The target is 5-carboxymethyl-2-hydroxymuconate isomerase from Chitinimonas.

Target sequence: MPHITLEYSDNLPDQPDFRALFAELHQALVSLGDVQVNDIKSRAIKLTDWYAGDGNPRHAFVHLKLYFINRRTDEFKRRALAVMQPIVAAHYATSLNERDCQLCFELVDIQGDYYAKIVSN

Starting nanobody, numbered sequentially along the chain: QLQLVESGGGLVQPGGSLRLSCEASGSSISNDDVAWYRQAPGKQRELVAWISDDGDTRYADSVKGRFTISRDNAKNTVYLQMNSLRPEDTAIYYCAAQERRGYIIRYHWGKGTPVTVSS

Co-folded model of the target and the binder:
């Protein structure tokens, strides 16, 4: 843990290098302290079936969910969301300028007793 | 309406220094997070430096130790001090303010200031 899921509508003019984007996000999260880079797993999911607002084709969105075990302070959680925002905005700068684009960020608390990870040697 | 104007760009030799300014007008940025971005021709825009409303800072690895972001809320201005400049720092530099109203953030972008690092 943590996990990042980034879902995005398929009408965005930006085509991020997702390896570069996730590497930047992982380092930003590590910089907060008490986060190990090798624990973070990230994925991007292109959406082909979606609808936004009133259906105007200029509507576009990205939804980033950050999953953490619920042992962090509210301050830590706000910082974690805040540090990712300018990074993602850079990768979607054209979309923000040329579409009615929303970049949405959500932190999802996971109960530690309901999460498990098997690690290799 | 919040407007951002960057200044201080120009031509500089490798190893030189520049100080960029991002002056805001129309409203205060004292409660906004502000960031500097850069974009070279044909490249994706990248985050360079970020400063929160309460003064926390973060830097891209490529500029750590060379660049310093700071804010002067009395002048409604954010600065980027760029030292030990390299040819790969050549780009158009943009400032952006994150205007937060609850959970909604509006991005306000400047028009950019060009920086060229060349012999």
């Amino acid at each position: 843990m943590p996990h990042i899921t980034l879902e995005y509508s398929d009408n965005l003019p930006d085509q991020p290098d997702f390896r570069a984007l996730f590497a930047e996000l992982h380092q930003a999260l590590v910089s907060l302290g008490d986060v190990q880079v090798n624990d973070i797993k990230s994925r991007a999911i292109k959406l082909t079936d979606w609808y936004a607002g009133d259906g105007n084709p200029r509507h576009a969105f990205v939804h980033l969910k950050l999953y953490f075990i619920n042992r962090r302070t509210d301050e830590f959680k706000r910082r974690a969301l805040a540090v990712m925002q300018p990074i993602v905005a850079a990768h979607y700068a054209t979309s923000l300028n040329e579409r009615d684009c929303q970049l949405c960020f959500e932190l999802v608390d996971i109960q530690g007793d309901y999460y498990a990870k098997i690690v290799s040697n | 309406q919040l407007q951002l104007v960057e200044s201080g760009g120009g031509l500089v030799q490798p190893g030189g220094s520049l100080r960029l300014s991002c002056e805001a007008s129309g409203s205060s940025i004292s409660n906004d997070d502000v960031a500097w971005y850069r974009q070279a021709p044909g490249k994706q825009r990248e985050l360079v430096a970020w400063i929160s409303d309460d003064g926390d800072t973060r830097y891209a690895d490529s500029v750590k130790g060379r660049f310093t972001i700071s804010r002067d809320n009395a002048k409604n201005t954010v600065y980027l001090q760029m030292n030990s400049l390299r040819p790969e720092d050549t780009a158009i530099y943009y400032c952006a303010a994150q205007e937060r109203r609850g959970y909604i953030i509006r991005y306000h972008w400047g028009k950019g200031t060009p920086v060229t690092v060349s012999s």

All structures and binding outcomes here are computed predictions, not measurements.

Round 1 makes W50V/R58M/R100N in the starting nanobody, the initial reference, and predicted affinity decreases sharply. In the reference, W50 of CDR2 rests on target P86, R58 hydrogen-bonds to target S31 and lies against V83, and R100 of CDR3 hydrogen-bonds to target Q85. The variant cannot be placed reliably, and the loss cannot be assigned to any one mutation.

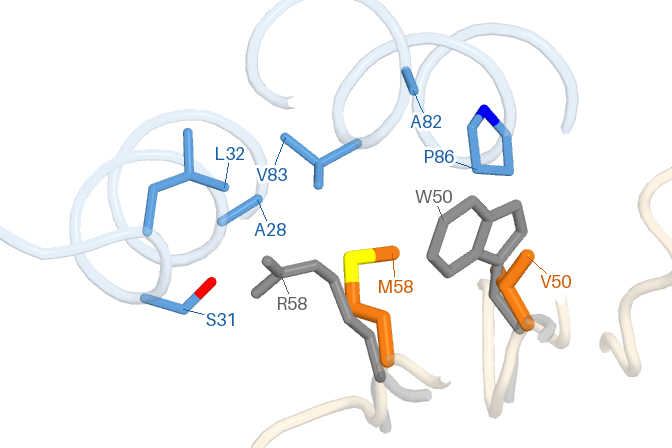
R58M and W50V near target S31, V83 and P86, with old side chains in gray, new ones in orange and target residues in blue. Only one of the repeated predictions is pictured each time, with dashes for its possible hydrogen bonds; some don't hold up in repeat predictions, and the text doesn't count them.

Round 2 tests R100N alone, which is predicted to be severely damaging. No dependable binding geometry emerges. Asparagine is shorter than arginine and uncharged, so the cause could be lost reach toward target Q85 or lost charge.

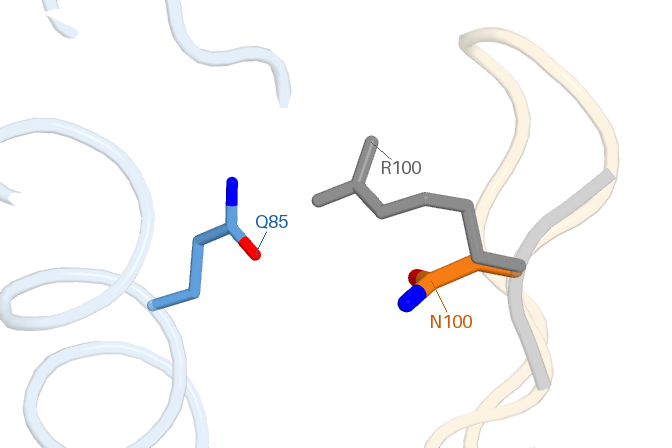
R100N beside target Q85.

With R100L in round 3, the modelled interaction gets much weaker. Leucine's side chain cannot hydrogen-bond to target Q85, and the nanobody's placement is again uncertain. A polar and a nonpolar replacement fare alike, suggesting that length or positive charge matters here.

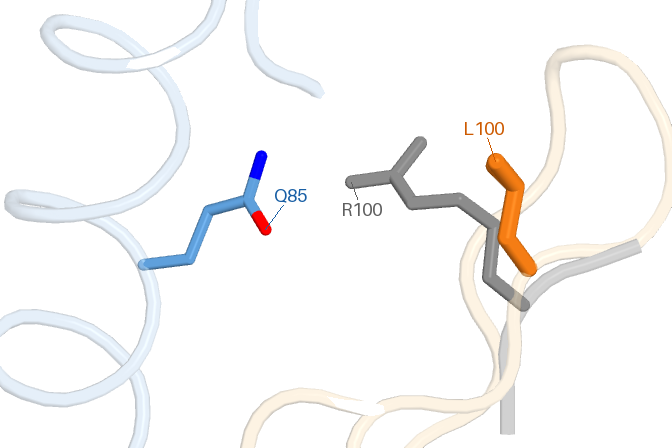
R100L beside target Q85.

Round 4 tries D56N/R58K/Y107T, and predicted affinity decreases steeply. The mutations remove the charge that D56 pairs with target R79, shorten the residue that reaches target S31, and take away the CDR3 ring lying on target A89. Any of these could contribute, but the new complex is too uncertain to interpret.

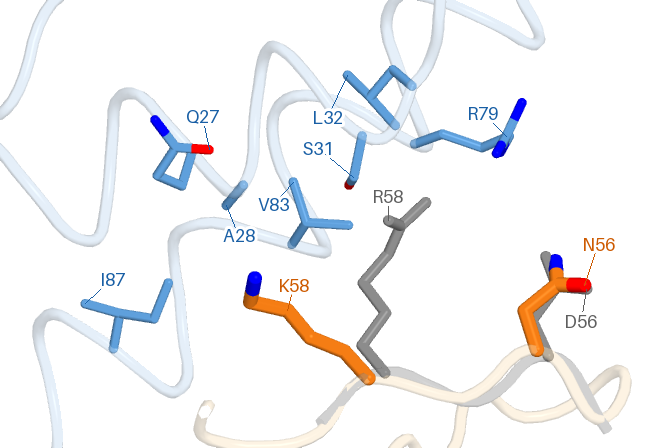
R58K and D56N near target S31, R79 and V83.

In round 5, W50M/Q98H/I105H is predicted to be highly damaging. The reference's Q98 and I105, both in CDR3, only graze the target around Q85, whereas W50 sits against target P86. Losing that ring is a plausible cause, although there is no trustworthy model of the variant to check.

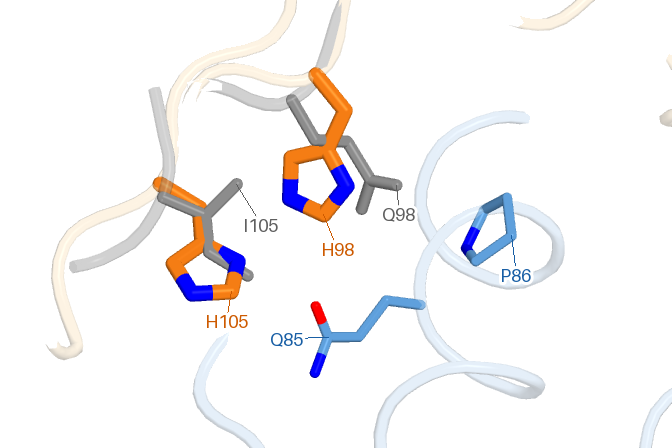
Q98H and I105H near target Q85 and P86.

Round 6 introduces R58K/I105L/Y107K, and the modelled interaction gets far weaker. The new contacts cannot be established. Lysine at binder position 107 would put a charge where a ring met the methyl group of target A89, probably a poor match, but its effect is not isolated.

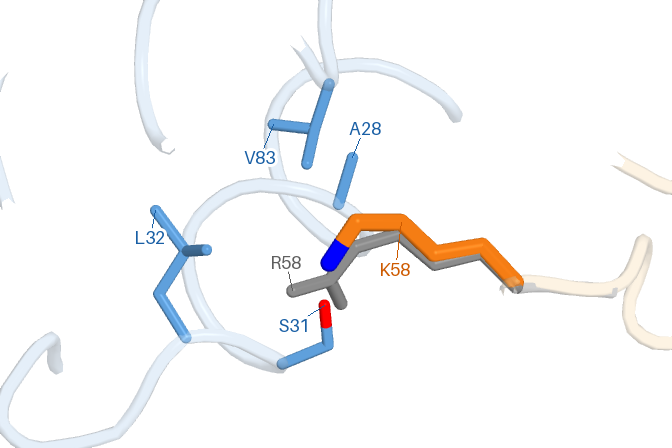
R58K, with the variant overlaid on the reference pose, near target A28, S31, L32 and V83.

Round 7 makes Y107F, and predicted affinity increases. Phenylalanine keeps the contact with target A89 and also settles against P86. Only a hydroxyl is removed, so this nonpolar patch of helix appears to prefer a plain hydrophobic ring. The Y107F design becomes the reference.

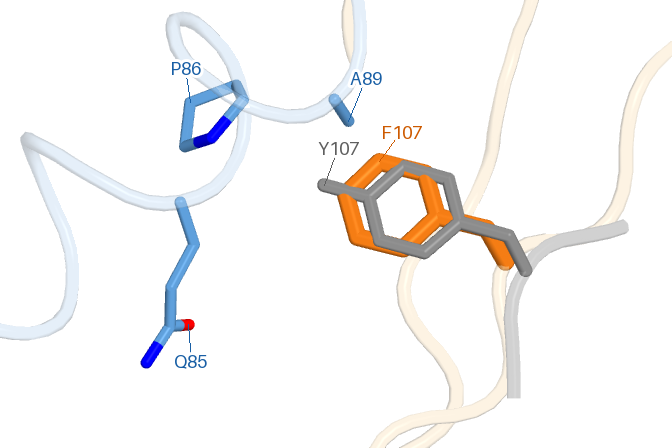
Y107F beside target Q85, P86 and A89.

In round 8, D33E/R58K/F107Y is predicted to be very damaging. The set restores the hydroxyl, lengthens a CDR1 residue that has no steady target contact, and replaces the arginine bonded to target S31. All three variants containing R58K have lacked a reliable pose, though each carries other mutations too.

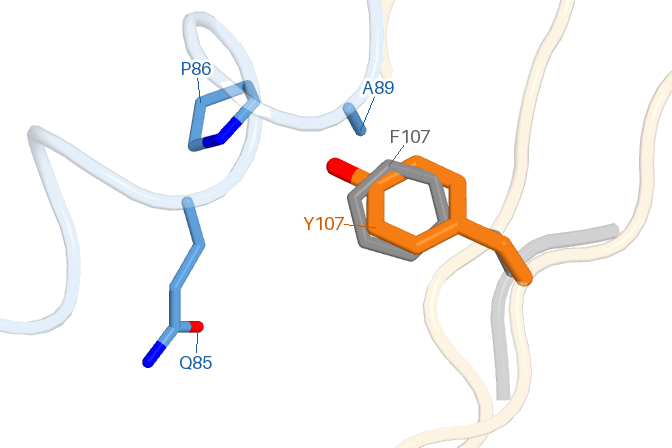
F107Y beside target Q85, P86 and A89.

Round 9 brings D33N/R58L/R100K, and the modelled interaction gets stronger. L58 gives up arginine's hydrogen bond to target S31 and nestles against the nonpolar target residues A28 and I87. Binder W50 gains contact with target A82 and V83, while F107 loses its contact with target P86. N33 only brushes target A82, and K100 has no lasting partner.

Better hydrophobic packing by CDR2 is a reasonable explanation, although no mutation can be credited alone. Since lysine is accommodated at binder position 100, the earlier losses there may reflect charge or length more than the bond to target Q85. All three mutations join Y107F in the reference.

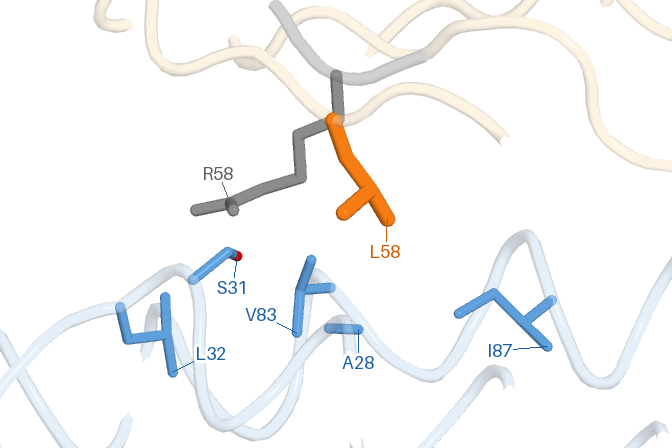
R58L among target A28, S31, V83 and I87.

T57I, in round 10, is predicted to be advantageous. Neither threonine nor isoleucine at this CDR2 position touches the target consistently, so the contacts do not explain the gain. The mutation is carried forward into the reference.

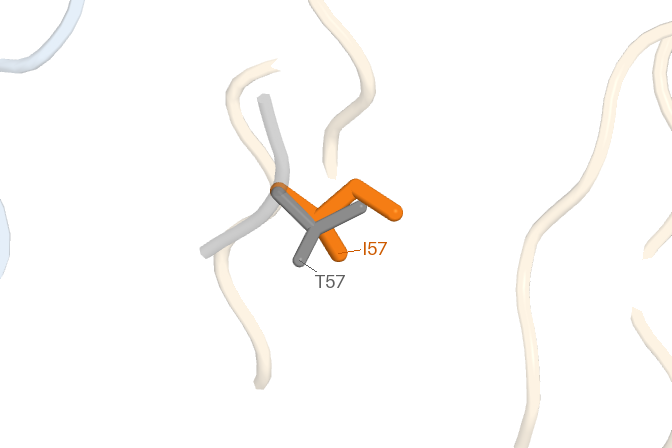
T57I, with no target residue near enough to be drawn.

Round 11 tests I57T/L58M/F107Y, and predicted affinity decreases. M58 meets target A28 and V83 just as L58 does in the current reference, Y107 stays on target A89, and framework Q44 adds packing against target H91. These contacts show no obvious defect, but the set reverses two mutations that were each favorable alone, so methionine need not be responsible.

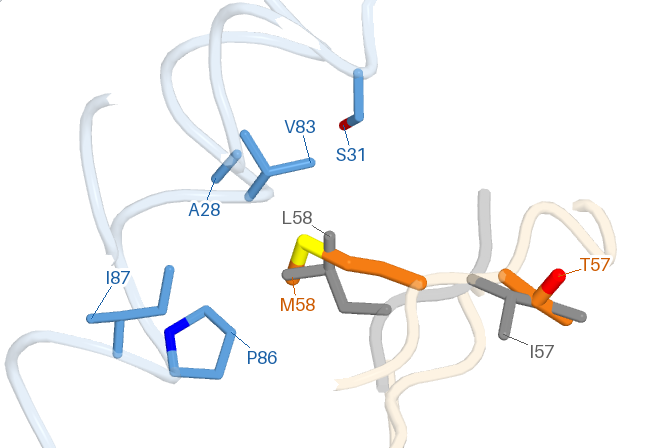
L58M and I57T, with target A28, V83 and I87.

With D56S/L58D/F107L in round 12, the modelled interaction gets much weaker. S56 loses the salt bridge to target R79, D58 leaves target A28 and V83 and hardly reaches S31, and L107 only skims target A89 and L96. Binder W50 also comes away from target A82 and V83. Both charge pairing and hydrophobic contact suffer, and a carboxylate seems ill suited to the surface that L58 covered.

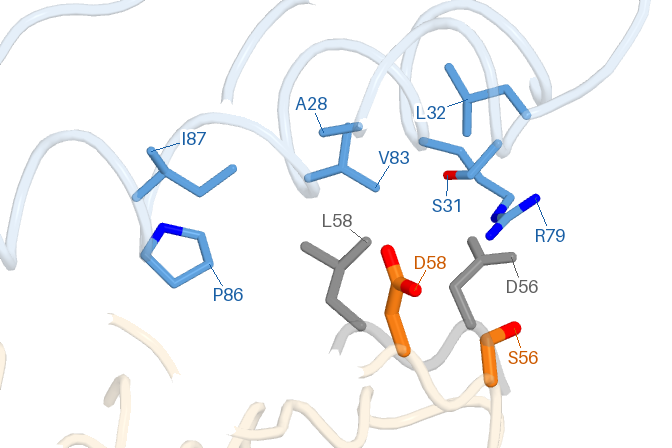
L58D and D56S near target A28, S31, R79 and V83.

Round 13 makes N33L/Q98I/F107T, and predicted affinity decreases greatly. In the reference, Q98 hydrogen-bonds to target Q85, which an isoleucine side chain cannot do, and threonine offers target A89 much less surface than phenylalanine. Both explanations are inferences, since the variant has no well-defined position on the target.

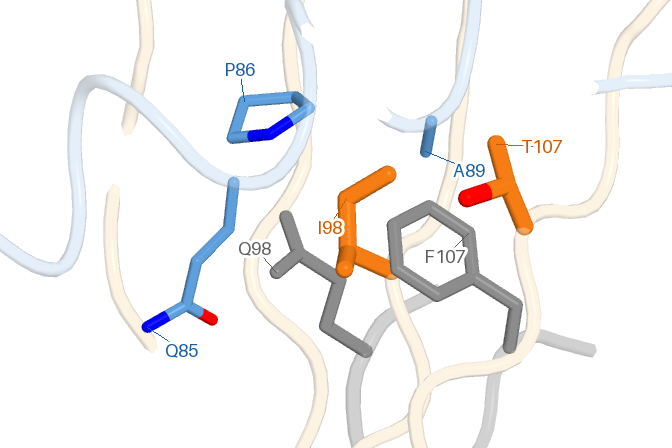
Q98I and F107T near target Q85, P86 and A89.

In round 14, W50F/D56Y/Q98Y is predicted to be tolerated, with essentially no net change. F50 covers the same target residues as tryptophan: A82, V83 and P86. Y56 gives up the salt bridge but hydrogen-bonds to the side chain and backbone of target S31 and lies against L32, R79 and V83. Y98 exchanges the bond to target Q85 for packing on P86.

Elsewhere, binder D54 picks up a salt bridge to target R79, and F107 reaches target L96. The new contacts seem to offset the lost ones, and the reference stays as it is.

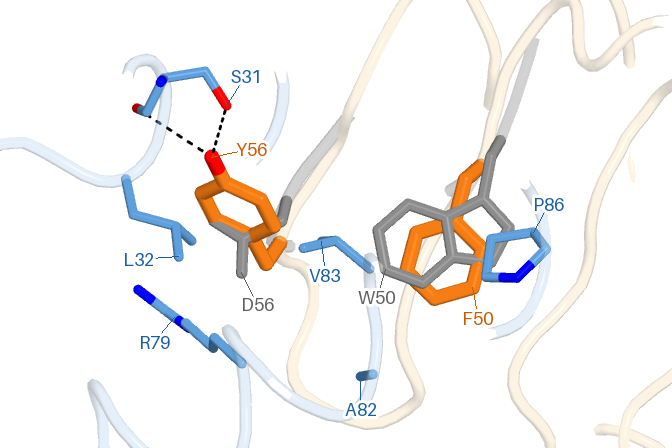
D56Y and W50F near target S31, L32, R79, V83 and P86.

Round 15 tries N33W/D54Y/D56E, and the modelled interaction gets far weaker. E56 preserves the salt bridge to target R79, but Y54 merely leans on target R78, whose charge D54 had paired. W33 hydrogen-bonds to target Q85 while binder Q98 loses that bond, and binder L58 slips off target A28. Added packing on target H91, A93 and L96 does not compensate, which suggests that the displaced contacts are worth more.

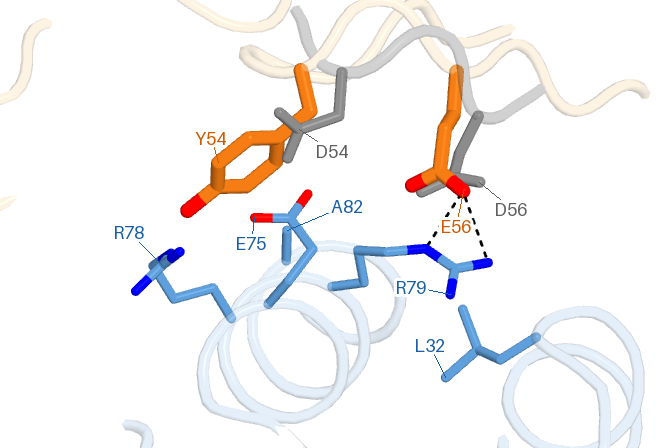
D54Y and D56E near target E75, R78 and R79.

For W50K/L58M/F107V in round 16, predicted affinity decreases sharply. Two aromatic rings go at once: the one over target A82, V83 and P86 becomes a charged chain, and the one on target A89 becomes a small branched group. That probably strips much of the hydrophobic contact, although the variant's pose is too doubtful to show it.

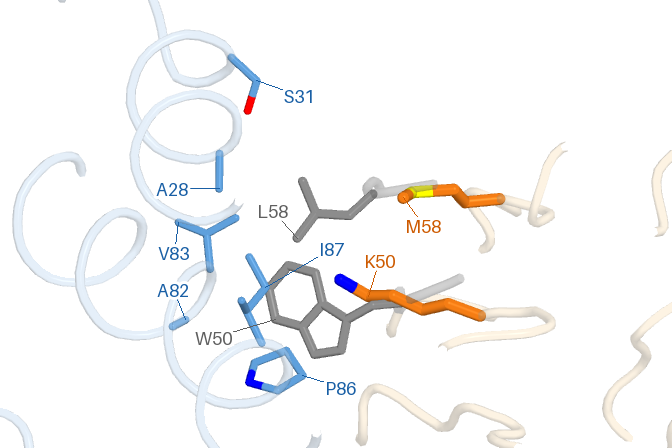
W50K and L58M near target A28, A82, V83 and P86.

Round 17 tests W50V alone, and it is predicted to be severely damaging. Valine no longer reaches target A82 or V83 and scarcely meets P86, and the bond from binder Q98 to target Q85 also disappears. Together with the tolerated set containing W50F, this suggests that the position needs a broad aromatic face, and that being hydrophobic is not enough.

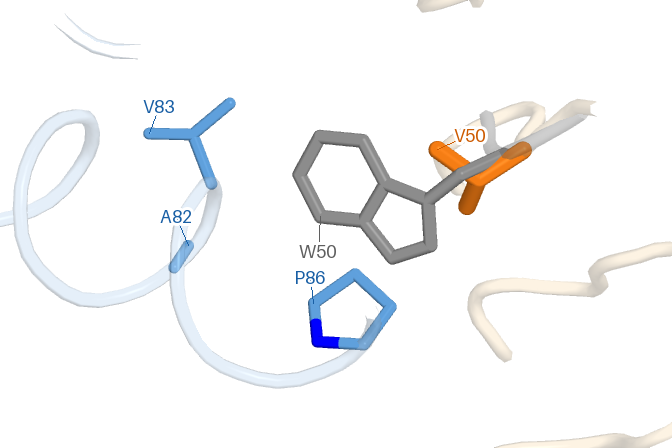
W50V beside target A82, V83 and P86.

Round 18 introduces D54Q/D56Q/L58N, and the modelled interaction gets much weaker. The neutral amides lose the salt bridges to target R78 and R79, although Q56 still rests against the latter. N58 keeps target V83 but loses A28. Framework Q44 and L47 gain packing on target H91 and I87, respectively, apparently too little to replace the charge pairs and the leucine.

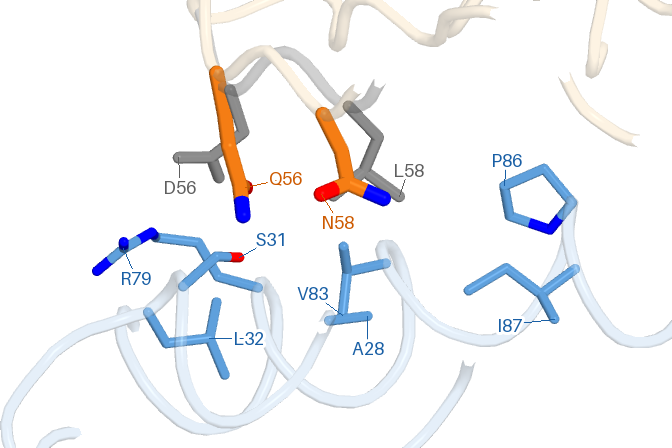
L58N and D56Q near target A28, R79 and V83.

With N33M/I105L/F107W in round 19, predicted affinity decreases steeply. M33 and L105 remain at the margin of the interface, W107 contacts target P86 as well as A89, and binder L58 loses contact with target V83. The larger ring might shift the nanobody at the expense of CDR2, but these modest changes do not clearly explain so large a loss.

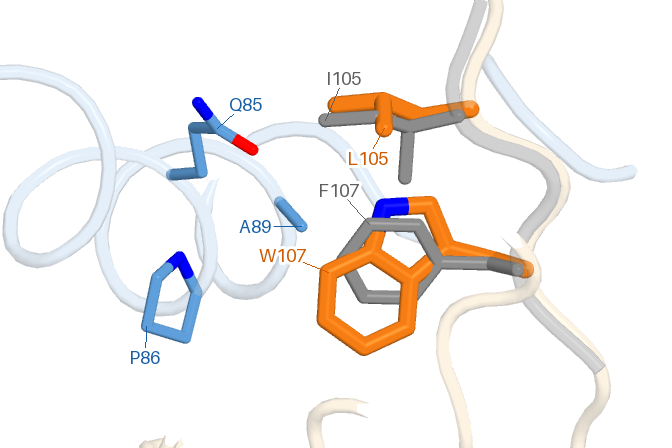
F107W and I105L near target Q85, P86 and A89.

The best design overall is the reference established in round 10, which carries D33N/T57I/R58L/R100K/Y107F. Its predicted affinity is far higher than that of the starting nanobody, and its interface is modelled with confidence.

Final sequence: QLQLVESGGGLVQPGGSLRLSCEASGSSISNDNVAWYRQAPGKQRELVAWISDDGDILYADSVKGRFTISRDNAKNTVYLQMNSLRPEDTAIYYCAAQEKRGYIIRFHWGKGTPVTVSS

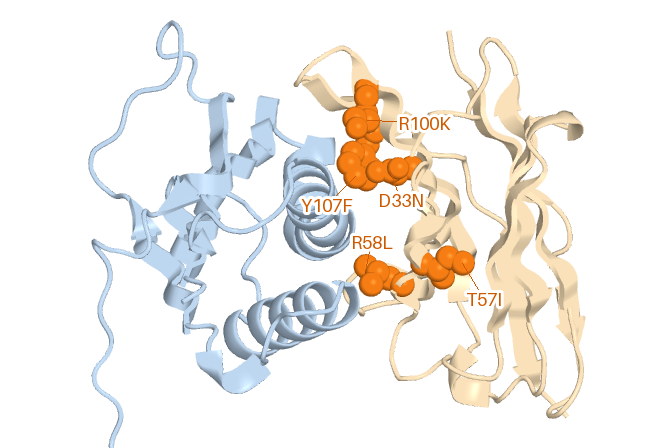
The final complex, with the target in pale blue, the nanobody in pale orange and the side chains that differ from the start as orange spheres.

The predictions favor a binder that covers the target's nonpolar helical surface with well-fitted hydrophobic side chains. Binder position 50 is best served by an aromatic ring, tryptophan or possibly phenylalanine, over target A82, V83 and P86. At binder position 107, phenylalanine is preferred to tyrosine against target A89, and leucine at 58 appears to suit target A28 and V83. The framework, which is never mutated, supplies further contact: Y37 hydrogen-bonds to the backbone of target P86 and touches A90, L47 rests on target P86, Q44 hydrogen-bonds to target H91, and R45 lies against target A93.

Around this core, the models favor acidic binder residues at 54 and 56 facing target R78 and R79, and glutamine at 98 bonded to target Q85. Tyrosines at 56 and 98 are a tolerated alternative in one combination. Binder position 100 seems to want a long, positively charged side chain, and isoleucine at 57 helps for reasons the contacts do not reveal.

The clearest things to avoid in the binder are valine at 50 and asparagine or leucine at 100. On the less direct evidence of combined mutations, the predictions also disfavor lysine or short polar residues at 58, nonaromatic residues or tryptophan at 107, and removal of the acid at 54.